# Substitutions in a nanobody against a Chitinophaga cyclophilin-like domain

A loop arginine stood out among the largely nonpolar residues of this site on a cyclophilin-like domain-containing protein from Chitinophaga. The binder was a 112-residue nanobody. All structures and binding effects here were computed estimates that would need experiments to confirm.

Target sequence: MSTVTIIAGIPCKPFDRQKAESGAPVISRNALRLVDFYFFNTHDDQPLYGQLQGDYCPRRYTETGKYFTDGSDSEYDLFIMPTTTTMYCSVYLEDGRFITGNTLYETREQAESDLVDGSWVGEVKFNI

Starting nanobody: EVQLVESGGGLVQAGGSLRLSCVASGITSLGELTAWYRQPPGNERDWVATIYNDTPFYADSVKGRFTVSRDNAKNTLYLQMNSLEPEDTATYYCWDNDSAIWGQGTLVTVSS

Here is the predicted structure of the unmutated complex.
Amino acid sequence: MSTVTIIAGIPCKPFDRQKAESGAPVISRNALRLVDFYFFNTHDDQPLYGQLQGDYCPRRYTETGKYFTDGSDSEYDLFIMPTTTTMYCSVYLEDGRFITGNTLYETREQAESDLVDGSWVGEVKFNI
Amino acid sequence: EVQLVESGGGLVQAGGSLRLSCVASGITSLGELTAWYRQPPGNERDWVATIYNDTPFYADSVKGRFTVSRDNAKNTLYLQMNSLEPEDTATYYCWDNDSAIWGQGTLVTVSS
């Protein structure tokens, strides 16, 4: 269970290397987007080099995205933002109600291939 | 150059309504994360409302009274403020994360 930190109204989770490397958006405590980063595989207290929006050069961070090595909070500390994901499903009208199919597809084309007469593709957006 | 310009502020009686606008120029679109903040006289800047990926978020003090929205075709962020209270008196600022800039602010004064 991750602790949530509210940054600019957004419920953000602690920085996680794997999530960030997988493309999860990252934001600092003072609400600057992390535009690029690199982990050096060295025995170093600050192996993460991250460039916040507006920086001319990267800042150094601990492996857990903290700016200070002693664990103190900094306005530059990094957090994982919620990810928006779009999924697709079939939709049809029954007795005046919109009903969705039970399957969520990753692409519109997949949902389209599974349509039946009287149905169409709907979009479902998730903030996770 | 990228600029954010707030408008719509003014003097209003308690219980009244105002609609603030924030128009962006110098960019083709606002980013995915945009917000309203306010600075009451003599106090720190406080967060008011955010739109992130088309989902609105609100500070507890304004929930149910304020509505944030945006029109991407016009590069404009809006704040509809209803049931205004004197505690809402502040300079209101808009903010765009992608450009990392603030507007110059628009003053809202709510009289009792």

Numbering runs sequentially along each chain, without an antibody scheme. Each variant was built on the working design, the best so far, and compared with it. The starting nanobody could not be placed reliably on the target.

## 1. Thr50→Val

Binder Thr50, in CDR2, had no assignable contacts yet. Predicted binding was reduced after Thr50→Val. Valine trades the hydroxyl for a methyl at similar size, but with neither design reliably placed, no contact could explain the decline.

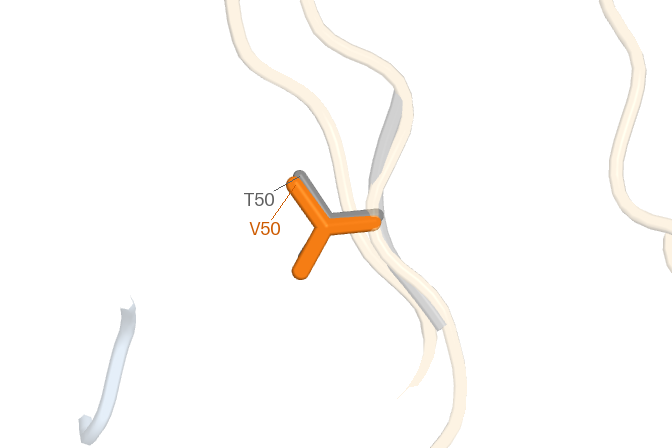
Thr50→Val, with the old side chain gray and the new one orange; target residues, blue in the close-ups, are too distant to appear here. The close-ups each come from a single predicted structure, whose polar contacts are dashed; the text counts only contacts that most of the models share.

## 2. Asp98→Tyr

Binder Asp98, in CDR3, likewise had no known partners. Carrying Asp98→Tyr, the binder was predicted to bind better, and this became the working design. A credible complex emerged, with Tyr98 lying against target Arg33 and hydrogen bonding through its backbone to target Gln53. Although aspartate would complement arginine's charge, an aromatic ring may have offered that long side chain a better surface to rest on.

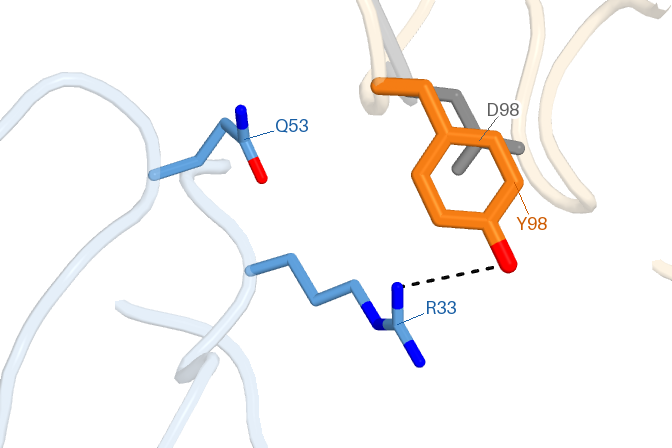
Asp98→Tyr with target Arg33 and Gln53.

## 3. Thr50→Trp

In this complex, binder Thr50 hydrogen bonded to the backbone of target Ala8 and touched target Ile10. With Thr50→Trp, modelled binding deteriorated sharply, and no reliable pose remained. The indole probably crowded the target backbone while removing the hydroxyl that had bonded to it.

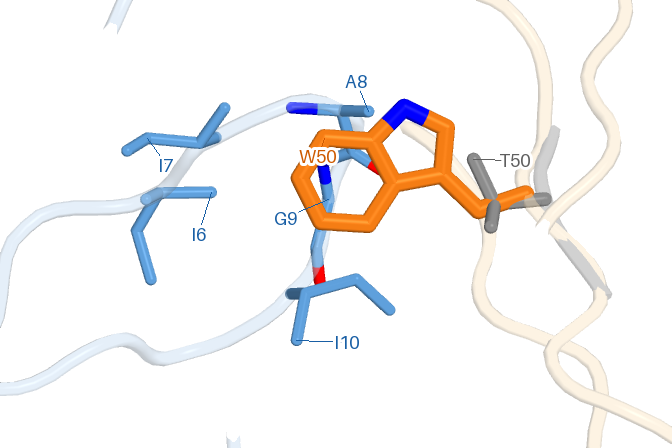
Thr50→Trp beside target Ile6 through Ile10.

## 4. Tyr52→Leu/Phe57→Ala

Both binder positions lay in CDR2. Tyr52 touched target Ile10, Met81 and Pro82 and hydrogen bonded to the Pro82 backbone, while Phe57 rested on Ile10. The pair was expected to make binding much weaker, and placement became uncertain. Removing both rings plausibly left Ile10 poorly covered, though their separate costs were unresolved.

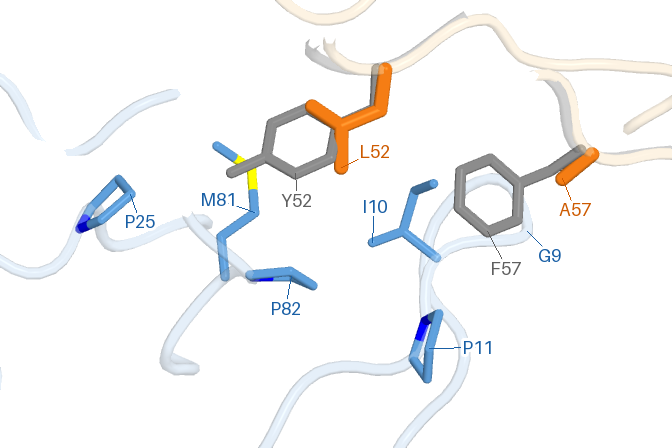
Tyr52→Leu/Phe57→Ala near target Ile10, Met81 and Pro82.

## 5. Leu33→Ile/Tyr52→Glu

Binder Leu33, in CDR1, contacted target Ala8 and Met81, sharing the latter with binder Tyr52. This variant's affinity was estimated to be far below that of the working design, with no dependable pose. Glutamate would bring charge to a nonpolar patch, but isoleucine's different branching could also have contributed.

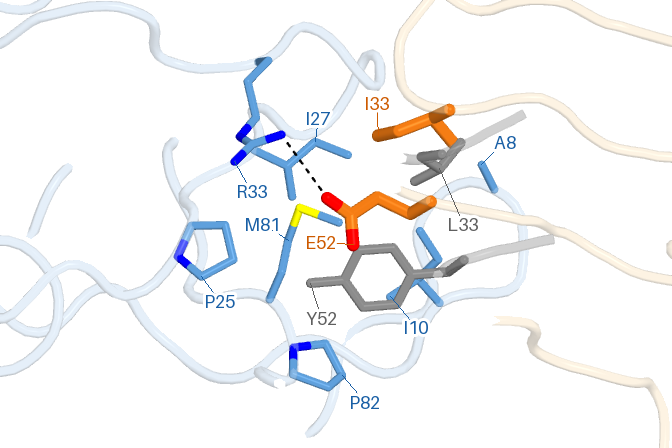
Leu33→Ile/Tyr52→Glu near target Ala8, Ile10, Met81 and Pro82.

## 6. Leu33→Asp

Binder Leu33, against target Ala8 and Met81, was now changed alone. Predicted binding fell steeply after Leu33→Asp, and the complex was no longer well defined. A carboxylate is costly to strip of water, and these nonpolar neighbours probably offered little in return.

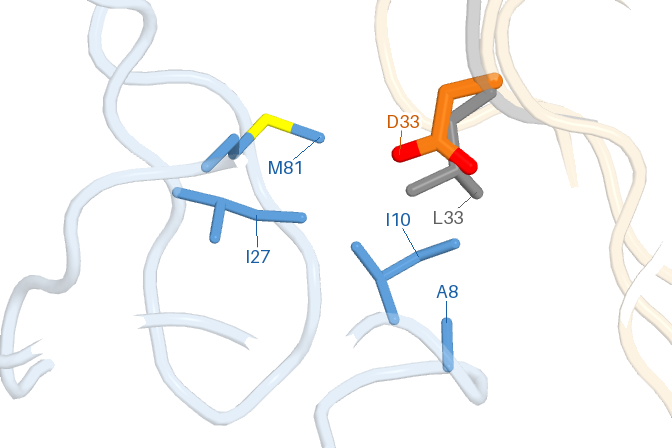
Leu33→Asp with target Ala8, Ile10, Ile27 and Met81.

## 7. Glu32→Ile

Binder Glu32, in CDR1, only grazed target Arg33 and Met81. Carrying Glu32→Ile, the binder was predicted to bind far worse and had no settled pose. Such light contacts did not explain the loss; an effect on loop shape or on long-range attraction to Arg33 was possible.

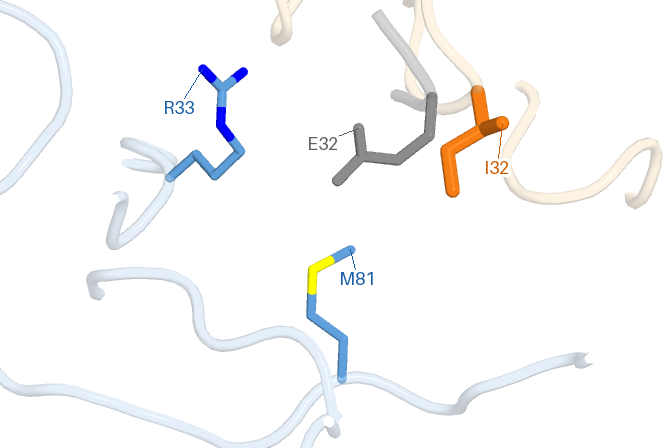
Glu32→Ile near target Arg33 and Met81.

## 8. Leu33→Phe/Phe57→Tyr

Binder Leu33 lay against target Ala8 and Met81, and binder Phe57 against target Ile10. With both substitutions, modelled binding held about steady, and the working design was kept. Phe33 additionally reached target Ile10 and Ile27, while Tyr57 spanned Gly9, Ile10 and Pro11. The surface apparently accommodated both rings, but broader contact brought no clear net benefit.

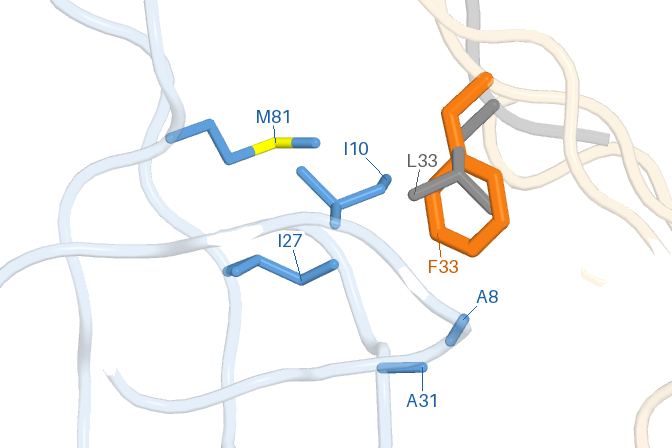
Leu33→Phe with target Ala8, Ile10, Ile27, Ala31 and Met81.

## 9. Thr50→Ile

Binder Thr50 still bonded to the target Ala8 backbone beside Ile10. Thr50→Ile was expected to make binding much weaker, and the pose became unreliable. Valine, tryptophan and isoleucine differ widely in size but all lack a hydroxyl, suggesting that this group mattered more than extra nonpolar surface.

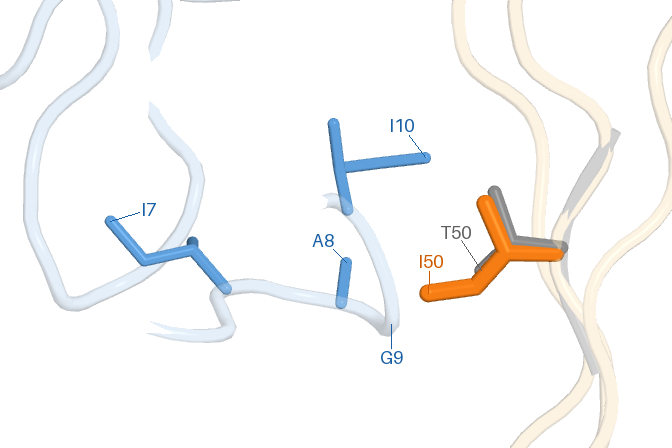
Thr50→Ile beside target Ile7 through Ile10.

## 10. Leu33→Lys/Thr50→Ile

Binder Leu33 and Thr50 both met target Ala8, through packing and a hydrogen bond respectively. The variant's estimated affinity was far lower than the working design's, and no trustworthy complex formed. Ile50 alone had already caused a large decline, so little could be concluded about lysine.

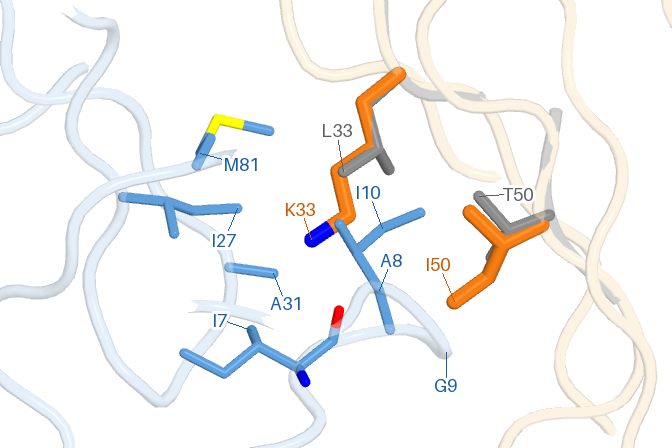
Leu33→Lys/Thr50→Ile near target Ala8, Ile10, Ile27 and Met81.

## 11. Phe57→Tyr/Ala100→Asn

Binder Phe57 touched target Ile10, and binder Ala100, in CDR3, touched target Gln53. Predicted binding improved after these substitutions, and both entered the working design. Tyr57 covered Ile10 and Pro11, whereas Asn100 only brushed target Leu32 and Gln53.

Elsewhere, binder Thr55 gained a hydrogen bond to target Asn127, binder Asn97 gained one to the target Ala31 backbone, and binder Trp95 reached target Ala8. Binder Leu33 and Trp47 lost their packing and hydrogen bond, respectively, with Ala8, and Thr50 left Ile10. The gain may have reflected this resettling, and neither substitution could be credited alone.

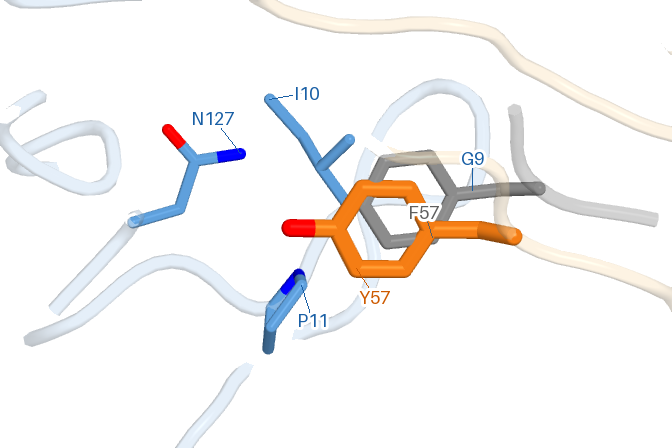
Phe57→Tyr with target Gly9, Ile10, Pro11 and Asn127.

## 12. Glu32→Tyr/Tyr52→Met

Binder Glu32 now had no persistent contact. Binder Tyr52 retained its contacts with target Ile10, Met81 and Pro82, and its backbone bonded to target Asn127. Carrying both substitutions, the binder was predicted to bind much worse and could not be placed reliably. Methionine lacks tyrosine's ring and hydroxyl, but position 32 had also proved sensitive, so either could have been responsible.

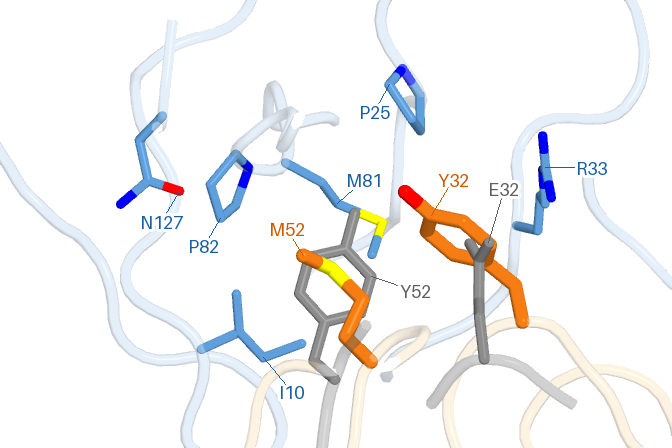
Glu32→Tyr/Tyr52→Met near target Ile10, Arg33, Met81 and Pro82.

## 13. Asp54→Asn/Tyr57→His

In the binder's CDR2, Asp54 made no lasting contact, while Tyr57 covered target Ile10 and Pro11. With this pair, modelled binding deteriorated. Asn54 remained unengaged, and His57 touched target Gly9 and Ile10 but missed Pro11. Binder Thr50 regained Ile10, while Thr55 lost its bond to target Asn127. The smaller, more polar ring may have fitted less well, though the lost charge at 54 could also have mattered.

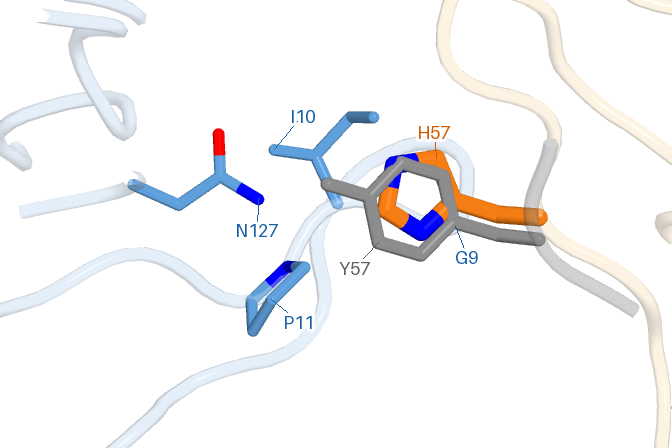
Tyr57→His with target Gly9, Ile10, Pro11 and Asn127.

## 14. Trp95→Phe

Binder Trp95, in CDR3, bridged target Ala8 and Ala31. Trp95→Phe was expected to make binding weaker. Phe95 reached only Ala31, and binder Asn97 lost its hydrogen bonds to target Ala31 and Gln53. Contacts gained by binder Trp47, Thr50 and Tyr57 along target Ala8 to Ile10 did not compensate. The larger indole probably both spanned the alanines and supported the CDR3 arrangement.

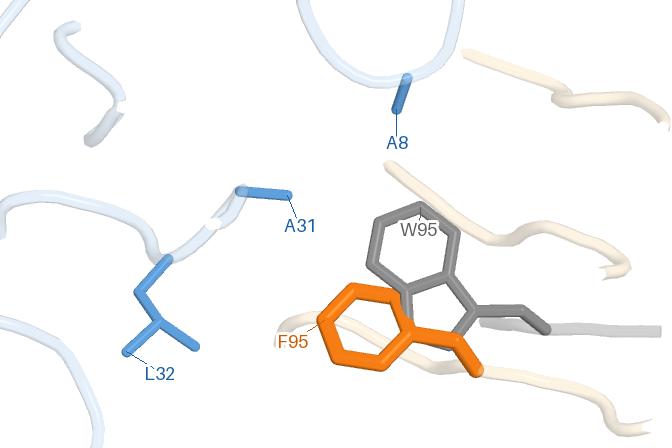
Trp95→Phe with target Ala8, Ala31 and Leu32.

## 15. Glu32→Phe

Binder Glu32 had no stable partner on the target. The Glu32→Phe variant's affinity was estimated to be lower than the working design's. Phe32 found no partner either, and binder Thr50 regained target Ile10, so contacts did not explain the decline. As with isoleucine, losing an exposed charge may have acted indirectly.

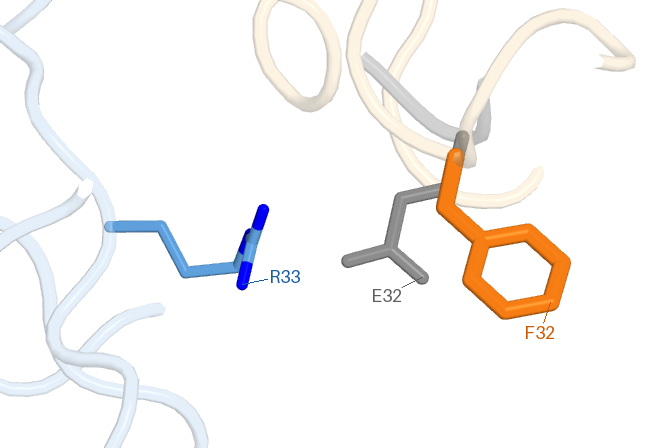
Glu32→Phe near target Arg33.

## 16. Trp95→Met/Asn97→Ser

Binder Trp95 spanned target Ala8 and Ala31. Binder Asn97, also in CDR3, touched target Arg33, bonded to the Ala31 backbone and used its own backbone to bond to target Gln53. Predicted binding was greatly reduced after the double substitution. Met95 touched Gln53 instead of the alanines, and Ser97 kept only the Arg33 contact, although binder Tyr57 gained target Gly9. Together, the smaller side chains probably loosened CDR3's hold around Ala31.

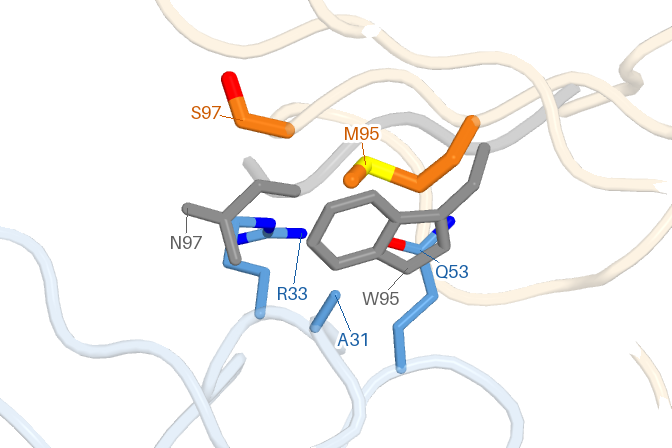
Trp95→Met/Asn97→Ser with target Ala31, Arg33 and Gln53.

## 17. Tyr52→Arg/Asn97→Arg

Binder Tyr52 lay on target Ile10, Met81 and Pro82, while binder Asn97 engaged target Ala31, Arg33 and Gln53. Carrying both arginines, the binder was predicted to bind far worse, with no convincing pose. One positive charge would face a nonpolar patch and the other would approach Arg33, so either could have been disruptive.

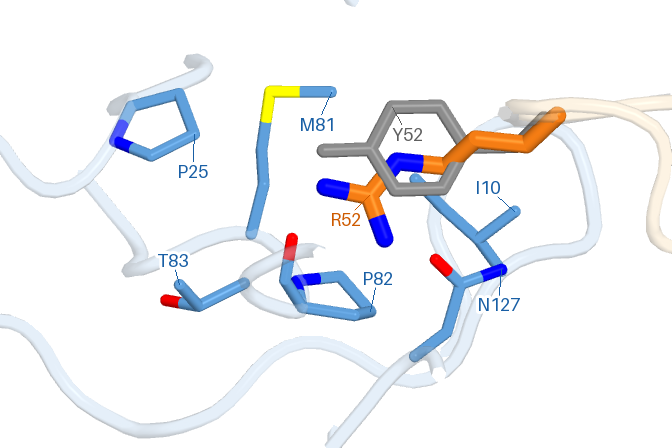
Tyr52→Arg near target Ile10, Pro25, Met81 and Pro82.

## 18. Asn97→Trp

Binder Asn97 touched target Arg33 and hydrogen bonded with Ala31 and Gln53. With Asn97→Trp, modelled binding improved, and the substitution joined the working design. Trp97 kept the Arg33 contact and a bond to the Ala31 backbone while extending to target Ile27 and Met81. Its backbone no longer bonded to Gln53, but that of binder Ser99 did. The indole likely suited this spot by combining a hydrogen bond donor with a broad nonpolar face.

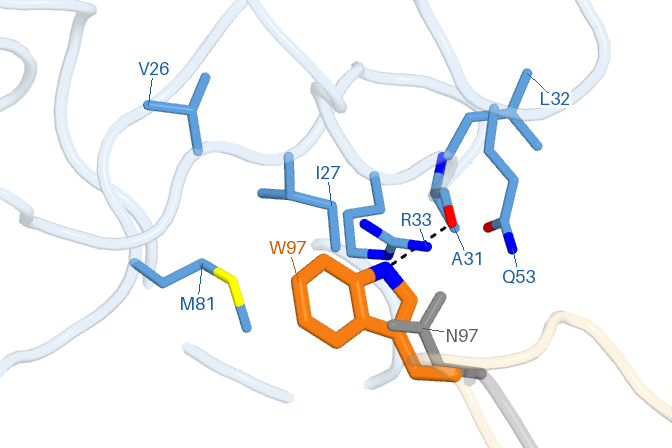
Asn97→Trp with target Ile27, Ala31, Arg33, Gln53 and Met81.

## 19. Tyr52→Phe/Tyr98→Gln

Binder Tyr52 covered target Ile10, Met81 and Pro82 and bonded to the Pro82 backbone. Binder Tyr98 rested on target Arg33, its backbone bonding to Arg33 and Gln53. The pair was expected to make binding much weaker. Phe52 preserved the packing but lost the hydrogen bond, while Gln98 preserved the backbone bonds but lost the packing. The missing hydroxyl at 52, the missing ring at 98, or both probably accounted for the drop.

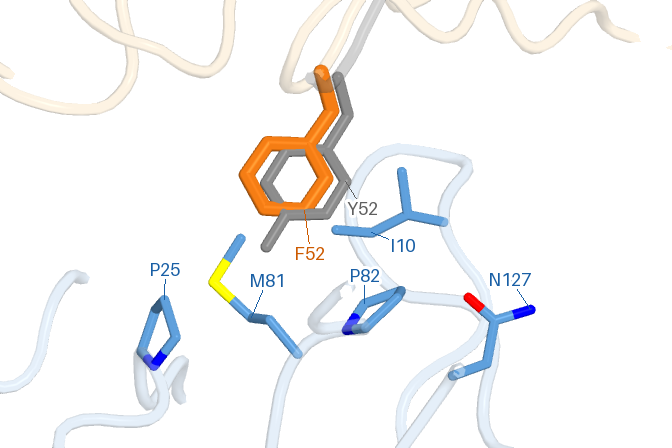
Tyr52→Phe with target Ile10, Pro25, Met81, Pro82 and Asn127.

## The final design and the target's preferences

The best design was variant 18, carrying Phe57→Tyr/Asn97→Trp/Asp98→Tyr/Ala100→Asn. It had a well-defined modelled interface and was predicted to bind far better than the starting nanobody.

Final sequence: EVQLVESGGGLVQAGGSLRLSCVASGITSLGELTAWYRQPPGNERDWVATIYNDTPYYADSVKGRFTVSRDNAKNTLYLQMNSLEPEDTATYYCWDWYSNIWGQGTLVTVSS

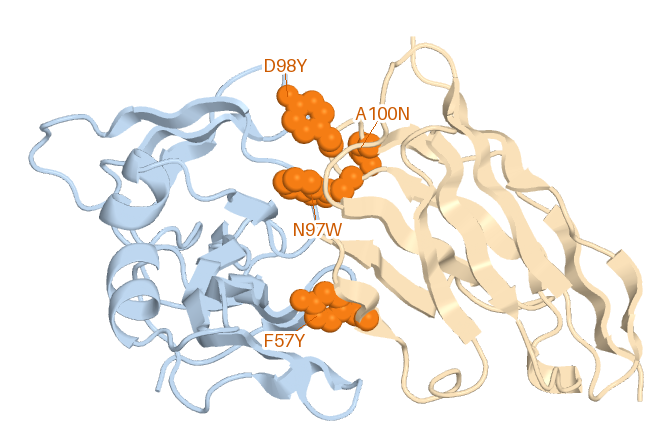
The final complex, with the target pale blue, the binder pale orange and side chains that differ from the start shown as orange spheres.

The predictions favored aromatic side chains over the target's nonpolar surface, together with hydrogen bonds to its exposed backbone. In the binder's CDR3, they favored Trp95 across Ala8 and Ala31, Trp97 against Ile27, Arg33 and Met81 with a bond to Ala31, and Tyr98 on Arg33. Each was supported by a single substitution.

In CDR2, they favored a small hydroxyl-bearing Thr50 at the Ala8 backbone, Tyr52 on Ile10, Met81 and Pro82, and a large ring at 57 over Gly9 to Pro11. The evidence for 52 and 57 came only from paired substitutions. Binder Thr55 added a bond to Asn127, and framework Trp47 covered Ala8 and Gly9. Binder position 33 appeared best left nonpolar.

The predictions disfavored aspartate at binder position 33, bulky or nonpolar replacements at 50, smaller side chains at 95, and hydrophobic replacements for Glu32, even though that glutamate scarcely met the target.